The starting design is an antibody Fv that sits against a helix and a strand of coenzyme PQQ synthesis protein D (PqqD) from Bacillaceae.

Target sequence: MKMLSVDKLSMETTIVQSPGNIISDMDGETVMISIDNGKYYNLGTIGGHIWKSIKIPITINKLISKLTSEFDVEISECQQEVIPFLEQLLNENIIKIEKGL

Starting design: VH: EVQLVESGGGLVQPGGSLRLSCAASGFTFSDDTMNWVRQAPGKGLEWVGEIKIESGPYTTHYAESVKGRFTISRDDSKNSLYLQMNSLKTEDTAVYYCARGNIPLVKIEGAEDEDEPWGQGTTVTVSS VL: DIVMTQTPLSLSVTPGQPASISCKSSQSLLKFLGSTALNWVLQKPGQSPQRLIYEVSNRSSGVPDRFSGSGSGTDFTLKISRVEAEDVGVYYCMQTKRGLTFGQGTKLEIK

The two are predicted to dock like this:
Amino acid sequence: MKMLSVDKLSMETTIVQSPGNIISDMDGETVMISIDNGKYYNLGTIGGHIWKSIKIPITINKLISKLTSEFDVEISECQQEVIPFLEQLLNENIIKIEKGL
Amino acid sequence: EVQLVESGGGLVQPGGSLRLSCAASGFTFSDDTMNWVRQAPGKGLEWVGEIKIESGPYTTHYAESVKGRFTISRDDSKNSLYLQMNSLKTEDTAVYYCARGNIPLVKIEGAEDEDEPWGQGTTVTVSS
Amino acid sequence: DIVMTQTPLSLSVTPGQPASISCKSSQSLLKFLGSTALNWVLQKPGQSPQRLIYEVSNRSSGVPDRFSGSGSGTDFTLKISRVEAEDVGVYYCMQTKRGLTFGQGTKLEIK
Repeated sequence: MKMLSVDKLSMETTIVQSPGNIISDMDGETVMISIDNGKYYNLGTIGGHIWKSIKIPITINKLISKLTSEFDVEISECQQEVIPFLEQLLNENIIKIEKGL
Repeated sequence: EVQLVESGGGLVQPGGSLRLSCAASGFTFSDDTMNWVRQAPGKGLEWVGEIKIESGPYTTHYAESVKGRFTISRDDSKNSLYLQMNSLKTEDTAVYYCARGNIPLVKIEGAEDEDEPWGQGTTVTVSS
Repeated sequence: DIVMTQTPLSLSVTPGQPASISCKSSQSLLKFLGSTALNWVLQKPGQSPQRLIYEVSNRSSGVPDRFSGSGSGTDFTLKISRVEAEDVGVYYCMQTKRGLTFGQGTKLEIK
């Protein structure tokens, strides 16, 4: 079922992993197989860390704060890279927006 | 298919003003830092400035040659990017392009490659 | 600011022969999520720029496989295995890590 519109990610949006994906570690990179999509994904090293960080629902602003505290990256650079990454995962239904908190 | 269509160019006198527009389609415009790039006649490509996304929060940066005279803005609801050019000089004569700044990292098998972000440009001529 | 330096600035190539263009950045183009923000753009005579290669080595849709990109960190190379007449134009390396900045361009001509 196609959605009528694409959900927009904002700093207040809460996201969480979608269930049912198979995860493997390959030399520090996170590789994912989606049975529902019939696709293979390589999230990379930091992408894999982000994936683990959203096992429990988290707002995007808290995720960015967590990443900037853990890594030497400026907040604007982190936002600029991470938000499109999350949007791509959302479009693939690999993550979901948690509504109603 | 990704499309970027620039418009609003024309002939203007030194000291004048002009507003350029860029209409975007075929991608999620609100996810991308957007840029203006120009090319003077017979010269190479020159970056003009950028505007970041809402979460960044729409922060702008400019090349020194245009700082204080040019203003970049965007309207994500209209998939549109703008360049307000004031106090124009003859050296601002160029073809102006808009360009995407971000490329998604995620490698998705079978994903479509929709990354052709250059339009035809719009010509600005500053001449008395 | 990130400075991009291309060599050579001009190439004259016999059809069917290879060509190689070097690009160096003043700082690493590695981004936070692990991609490398180096692209190659071609501007054919009288046309708008078109992206050839993104993220060092990925060919854009419709780009022939005779074009290949390589490199890491600050040193990058574009290769054309066999130059054809339609390959004439100016080639730019372009970084997208902090704004967009371009090399000086390399003009490719046919001998």

All structures here are computer models, and the binding effects are predicted from them rather than measured. Numbering is sequential along each chain. Antibody residues are marked heavy or light, and unmarked residues belong to the target.

In CDR-L1, light F32 and light L33 cover a greasy patch around I46 and V82. In CDR-H3, heavy V106 rests on F85, Q88 and L89, while heavy K107 and heavy E109 pair backbone to backbone with N42 and Y40. This design is the first baseline.

## Step 1: heavy 109 and light 32

Changing E to V at heavy position 109 and F to V at light position 32 is predicted to impair binding severely. Light F32 normally contacts I46, F71, V73 and V82, and valine may be too short to span them. However, the variant cannot be placed reliably, and this step does not separate the two changes.

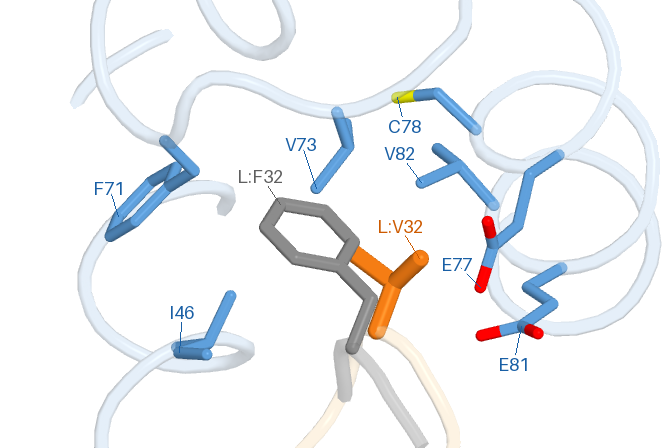
F to V at light position 32 near I46, F71, V73 and V82, with the old side chain gray, the new one orange and target residues blue. In every panel, a dashed line is a polar contact in that particular model; the text follows the consensus of the predictions, so the two can differ.

## Step 2: light 33

With L to G at light position 33, the design is far less likely to bind, by the model. The leucine lies against I46, E81, V82 and F85, and its backbone hydrogen-bonds to E81. Glycine probably empties that space and loosens the loop, though there is no trustworthy pose to inspect.

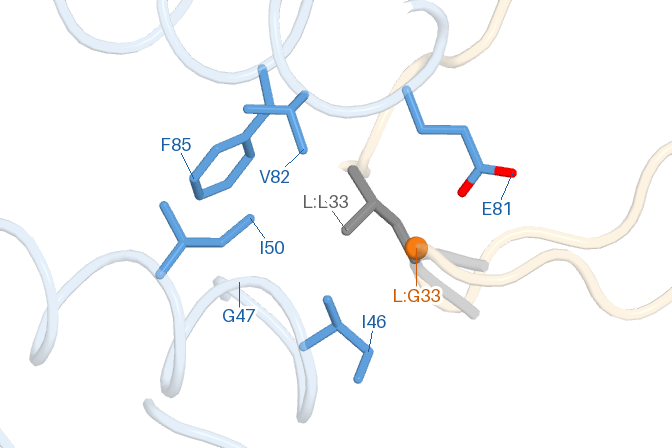
L to G at light position 33, beside I46, E81, V82 and F85.

## Step 3: heavy 108

I to E at heavy position 108 leaves predicted binding about the same, so the baseline stands. Isoleucine touches Y41, Q88 and E92, whereas glutamate keeps Y41 and forms a salt bridge with K39. The charge pair may offset the lost packing.

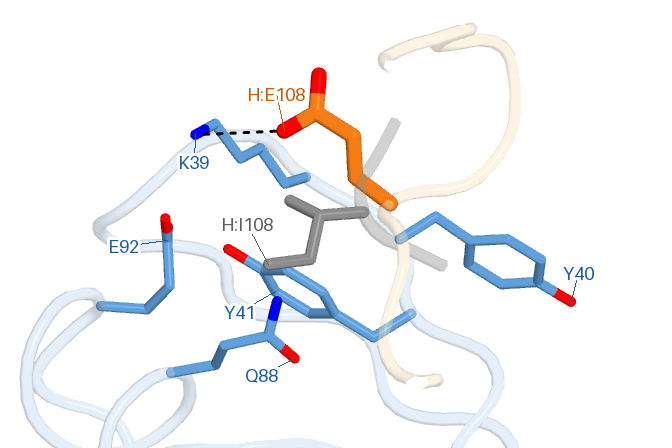
I to E at heavy position 108, with K39, Y41, Q88 and E92.

## Step 4: heavy 52

K to F at heavy position 52 is predicted to improve binding greatly, and this becomes the baseline. Lysine only grazes Q80, while the flat, uncharged ring settles against it.

The pose also shifts. Heavy S55 gains hydrogen bonds to E87 and the L9 backbone, and heavy D31 gains one to N91. Meanwhile, heavy T33 loses its bond to Q80 and light L33 leaves V82. The benefit may owe as much to this reseating as to the ring's own contact.

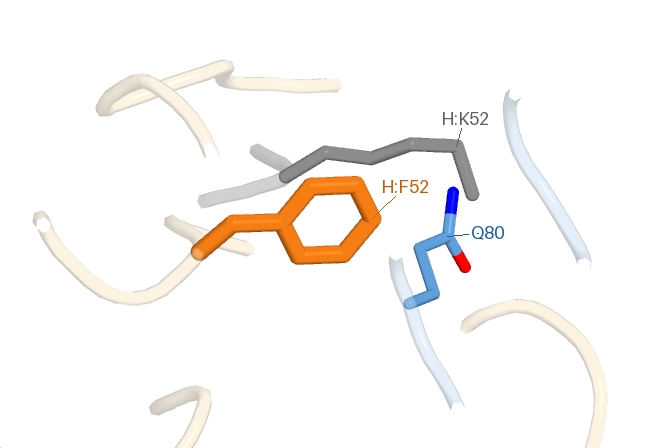
K to F at heavy position 52, next to Q80.

## Step 5: heavy 103

By the model, I to K at heavy position 103 makes binding about equally likely, and it is not kept. Isoleucine hardly reaches Q88 and lysine finds no lasting partner, so this side chain seems to contribute little.

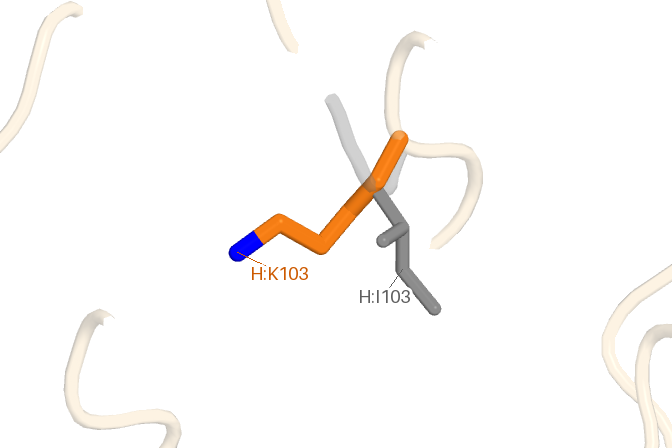
I to K at heavy position 103, with no target residue close enough to draw.

## Step 6: heavy 52

F to A at heavy position 52 is predicted to impair binding. Alanine scarcely meets Q80, and heavy S55 loses its bond to the L9 backbone. This suggests that phenylalanine does more than remove the original charge: its bulk probably helps position CDR-H2.

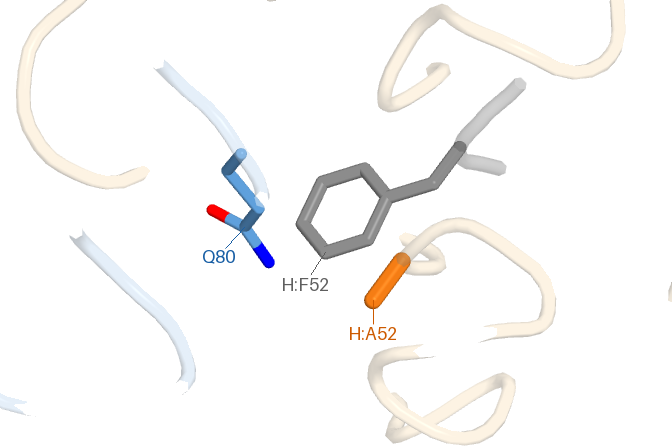
F to A at heavy position 52, beside Q80.

## Step 7: heavy 108

After I to V at heavy position 108, the model finds the design less likely to bind. Both side chains contact K39 and Y41, so the local contacts do not explain the drop. Elsewhere, heavy S55 loses its bond to E87, which may contribute.

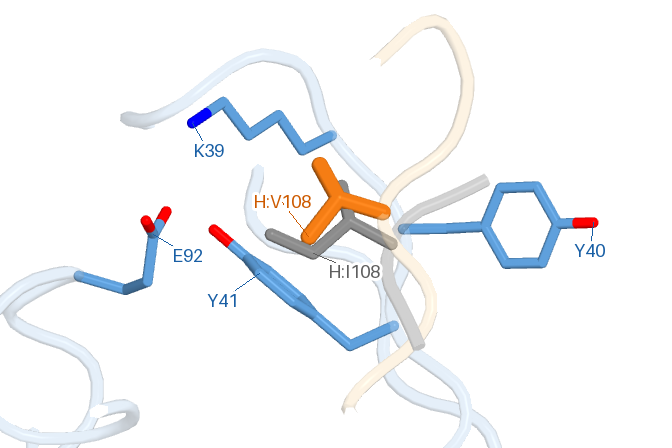
I to V at heavy position 108, near K39, Y40, Y41 and E92.

## Step 8: heavy 56

G to L at heavy position 56 is predicted to improve binding and joins heavy F52 in the baseline. Glycine just brushes I83, but leucine spreads across Q79, Q80, I83 and P84. Its branched, nonpolar side chain plausibly buries helix surface that glycine leaves open.

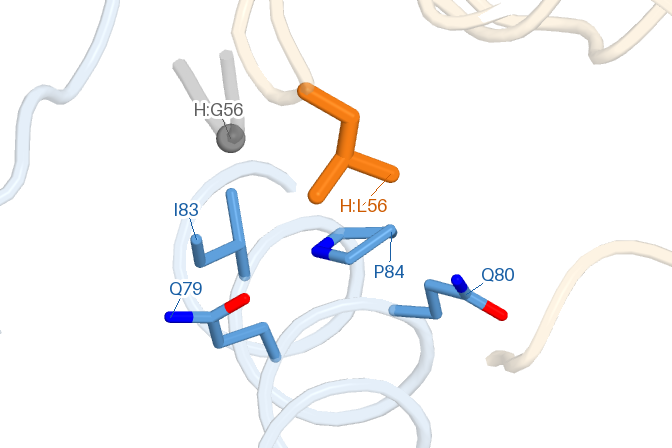
G to L at heavy position 56, with Q79, Q80, I83 and P84.

## Step 9: heavy 55

S to W at heavy position 55 makes binding less likely, by the model. Tryptophan reaches L9, I60, I83, E87 and L90, but gives up serine's hydrogen bonds to E87 and the L9 backbone. Broader contact apparently cannot replace a well-placed hydroxyl.

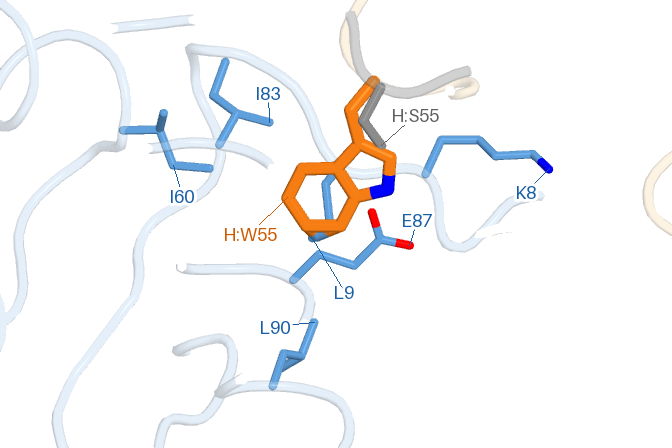
S to W at heavy position 55, among L9, I60, I83, E87 and L90.

## Step 10: heavy 56

Changing L to Y at heavy position 56 is predicted to impair binding. Tyrosine stays on Q79 and Q80 and adds a hydrogen bond to Q80, but lets go of I83 and P84. Heavy E54 also loses contact with K8. Leucine's nonpolar fit seems worth more than the added bond.

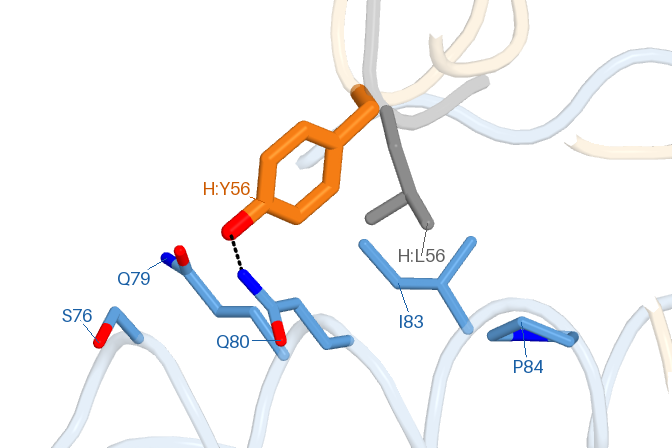
L to Y at heavy position 56, alongside Q79, Q80, I83 and P84.

## Step 11: heavy 105 and 106

Together, L to Q at heavy position 105 and V to T at heavy position 106 have little predicted effect, and neither is kept. Heavy 105 stays on the fringe of Q88. Threonine retains F85 and adds a hydrogen bond to Q88, perhaps balancing the loss of valine's packing against Y41, Q88 and L89.

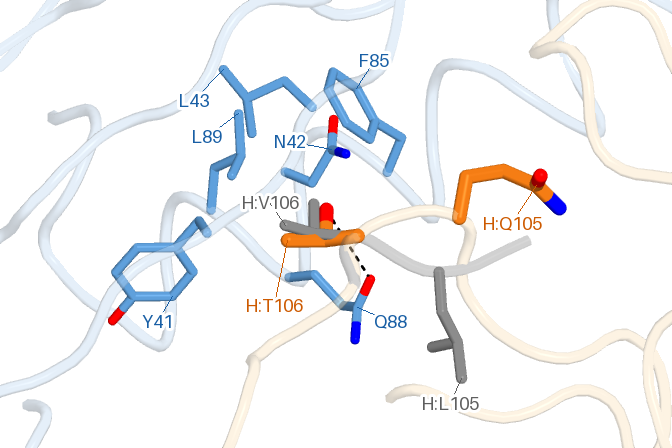
V to T at heavy position 106 and L to Q at heavy position 105, near Y41, F85, Q88 and L89.

## Step 12: heavy 109

With E to T at heavy position 109, modelled binding is essentially unchanged and the baseline holds. Both residues lean on Y40 and bond to it backbone to backbone, an interaction that needs no side-chain charge.

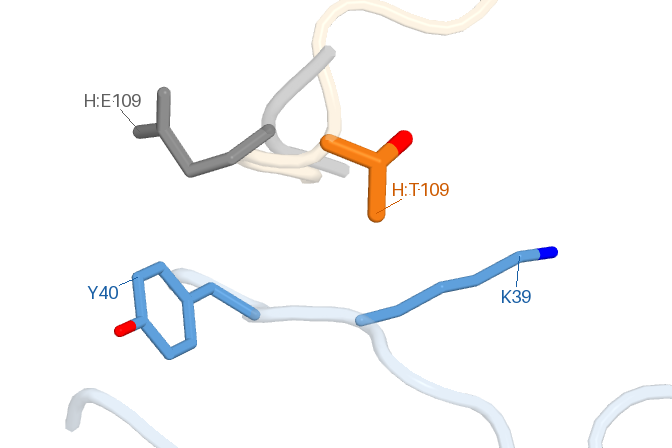
E to T at heavy position 109, beside K39 and Y40.

## Step 13: heavy 105 and light 31

L to F at heavy position 105 plus K to R at light position 31 makes the design more likely to bind, by the model, and both enter the baseline. Where leucine only skims Q88, phenylalanine lies across E81, P84 and F85. The backbones of heavy F105 and heavy I103 also gain bonds to Q88.

Light R31 contacts E81 as lysine does. The new contacts point toward the aromatic ring, but neither change is tested alone, so the credit belongs to the pair.

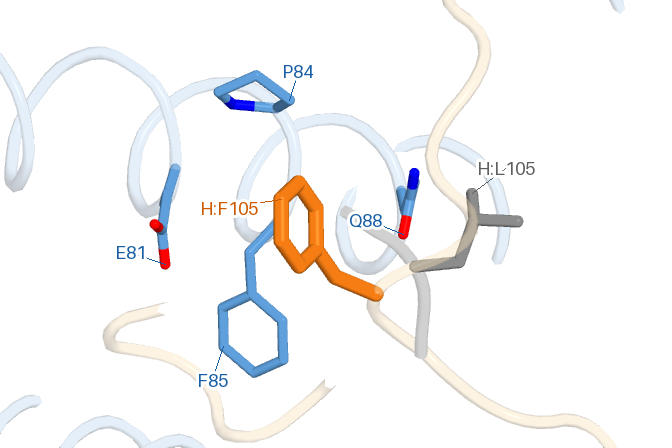
L to F at heavy position 105, with E81, P84, F85 and Q88.

## Step 14: heavy 31 and 109

D to S at heavy position 31 and E to L at heavy position 109 leave predicted binding roughly level, and are not carried forward. Serine removes a negative charge near E87 and makes only glancing contact with N91. Leucine keeps the Y40 backbone bond and extends to Y41 and N42. Both look helpful, so the contacts do not explain the flat result.

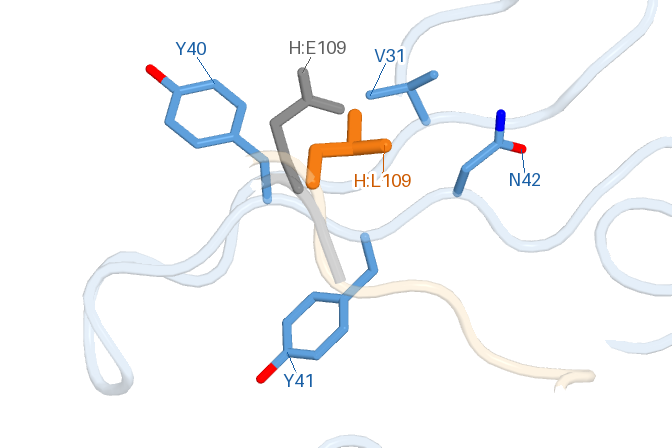
E to L at heavy position 109, near V31, Y40, Y41 and N42.

## Step 15: heavy 55 and light 31

Combining S to F at heavy position 55 with R to N at light position 31 is predicted to impair binding. Phenylalanine touches L9, S10, M11, I60 and I83 but loses serine's hydrogen bonds. Heavy L56 comes off I83 and P84, and heavy I103 loses its bond to Q88.

This resembles the tryptophan result, although light N31, still against E81 but now uncharged, may share the blame.

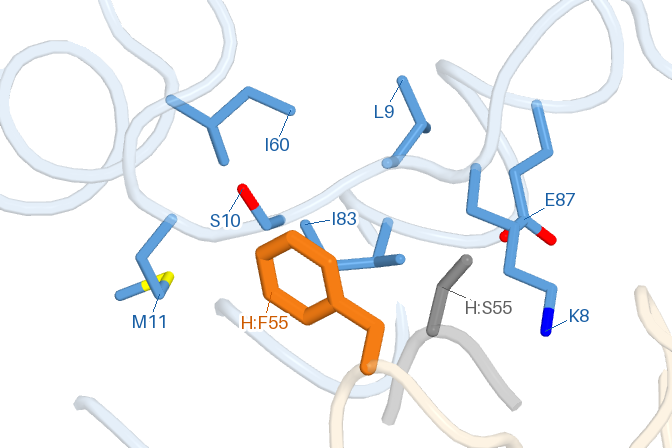
S to F at heavy position 55, among L9, S10, M11, I60 and I83.

## Step 16: heavy 109

On its own, E to L at heavy position 109 makes no clear difference to predicted binding. The Y40 backbone bond persists, and the added contact with Y41 and N42 again brings no evident benefit. By comparison, the serine change in step 14 also looks neutral.

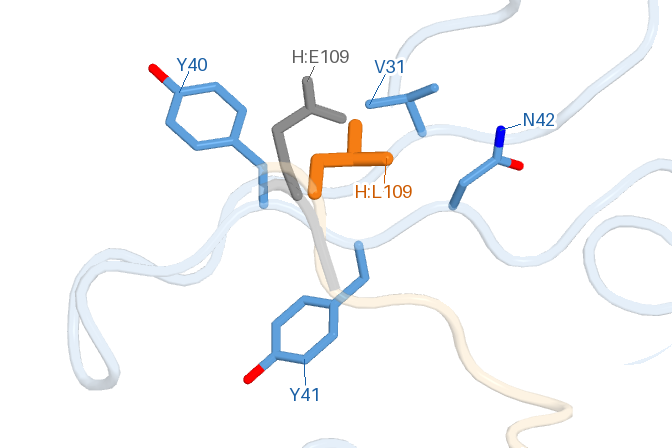
E to L at heavy position 109, beside V31, Y40, Y41 and N42.

## What the predictions favor

The best design overall comes from step 13: VH: EVQLVESGGGLVQPGGSLRLSCAASGFTFSDDTMNWVRQAPGKGLEWVGEIFIESLPYTTHYAESVKGRFTISRDDSKNSLYLQMNSLKTEDTAVYYCARGNIPFVKIEGAEDEDEPWGQGTTVTVSS VL: DIVMTQTPLSLSVTPGQPASISCKSSQSLLRFLGSTALNWVLQKPGQSPQRLIYEVSNRSSGVPDRFSGSGSGTDFTLKISRVEAEDVGVYYCMQTKRGLTFGQGTKLEIK

It carries heavy F52, heavy L56, heavy F105 and light R31. By the model, it is far more likely to bind than the start, and its interface is predicted with confidence.

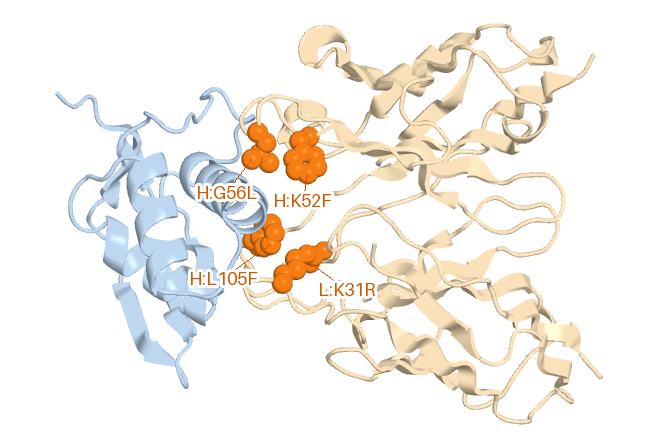
The whole final complex, with the target pale blue, the binder pale orange and side chains that differ from the start as orange spheres.

The predictions favor nonpolar cover along the target helix from Q79 to L89: an aromatic ring at heavy 52, leucine at heavy 56, and phenylalanine at heavy 105 together with arginine at light 31. They also favor keeping large hydrophobic residues at light 32 and 33 over the I46 patch, and a small hydrogen-bonding serine at heavy 55.

Along the strand, backbone pairing appears to matter most, with heavy 109 accepting glutamate, threonine or leucine. That tolerance makes the loss of light F32 the likelier cause of the drop in step 1.

The models argue against stripping back the CDR-L1 hydrophobic residues, alanine or lysine at heavy 52, bulky rings at heavy 55, tyrosine at heavy 56 and valine at heavy 108.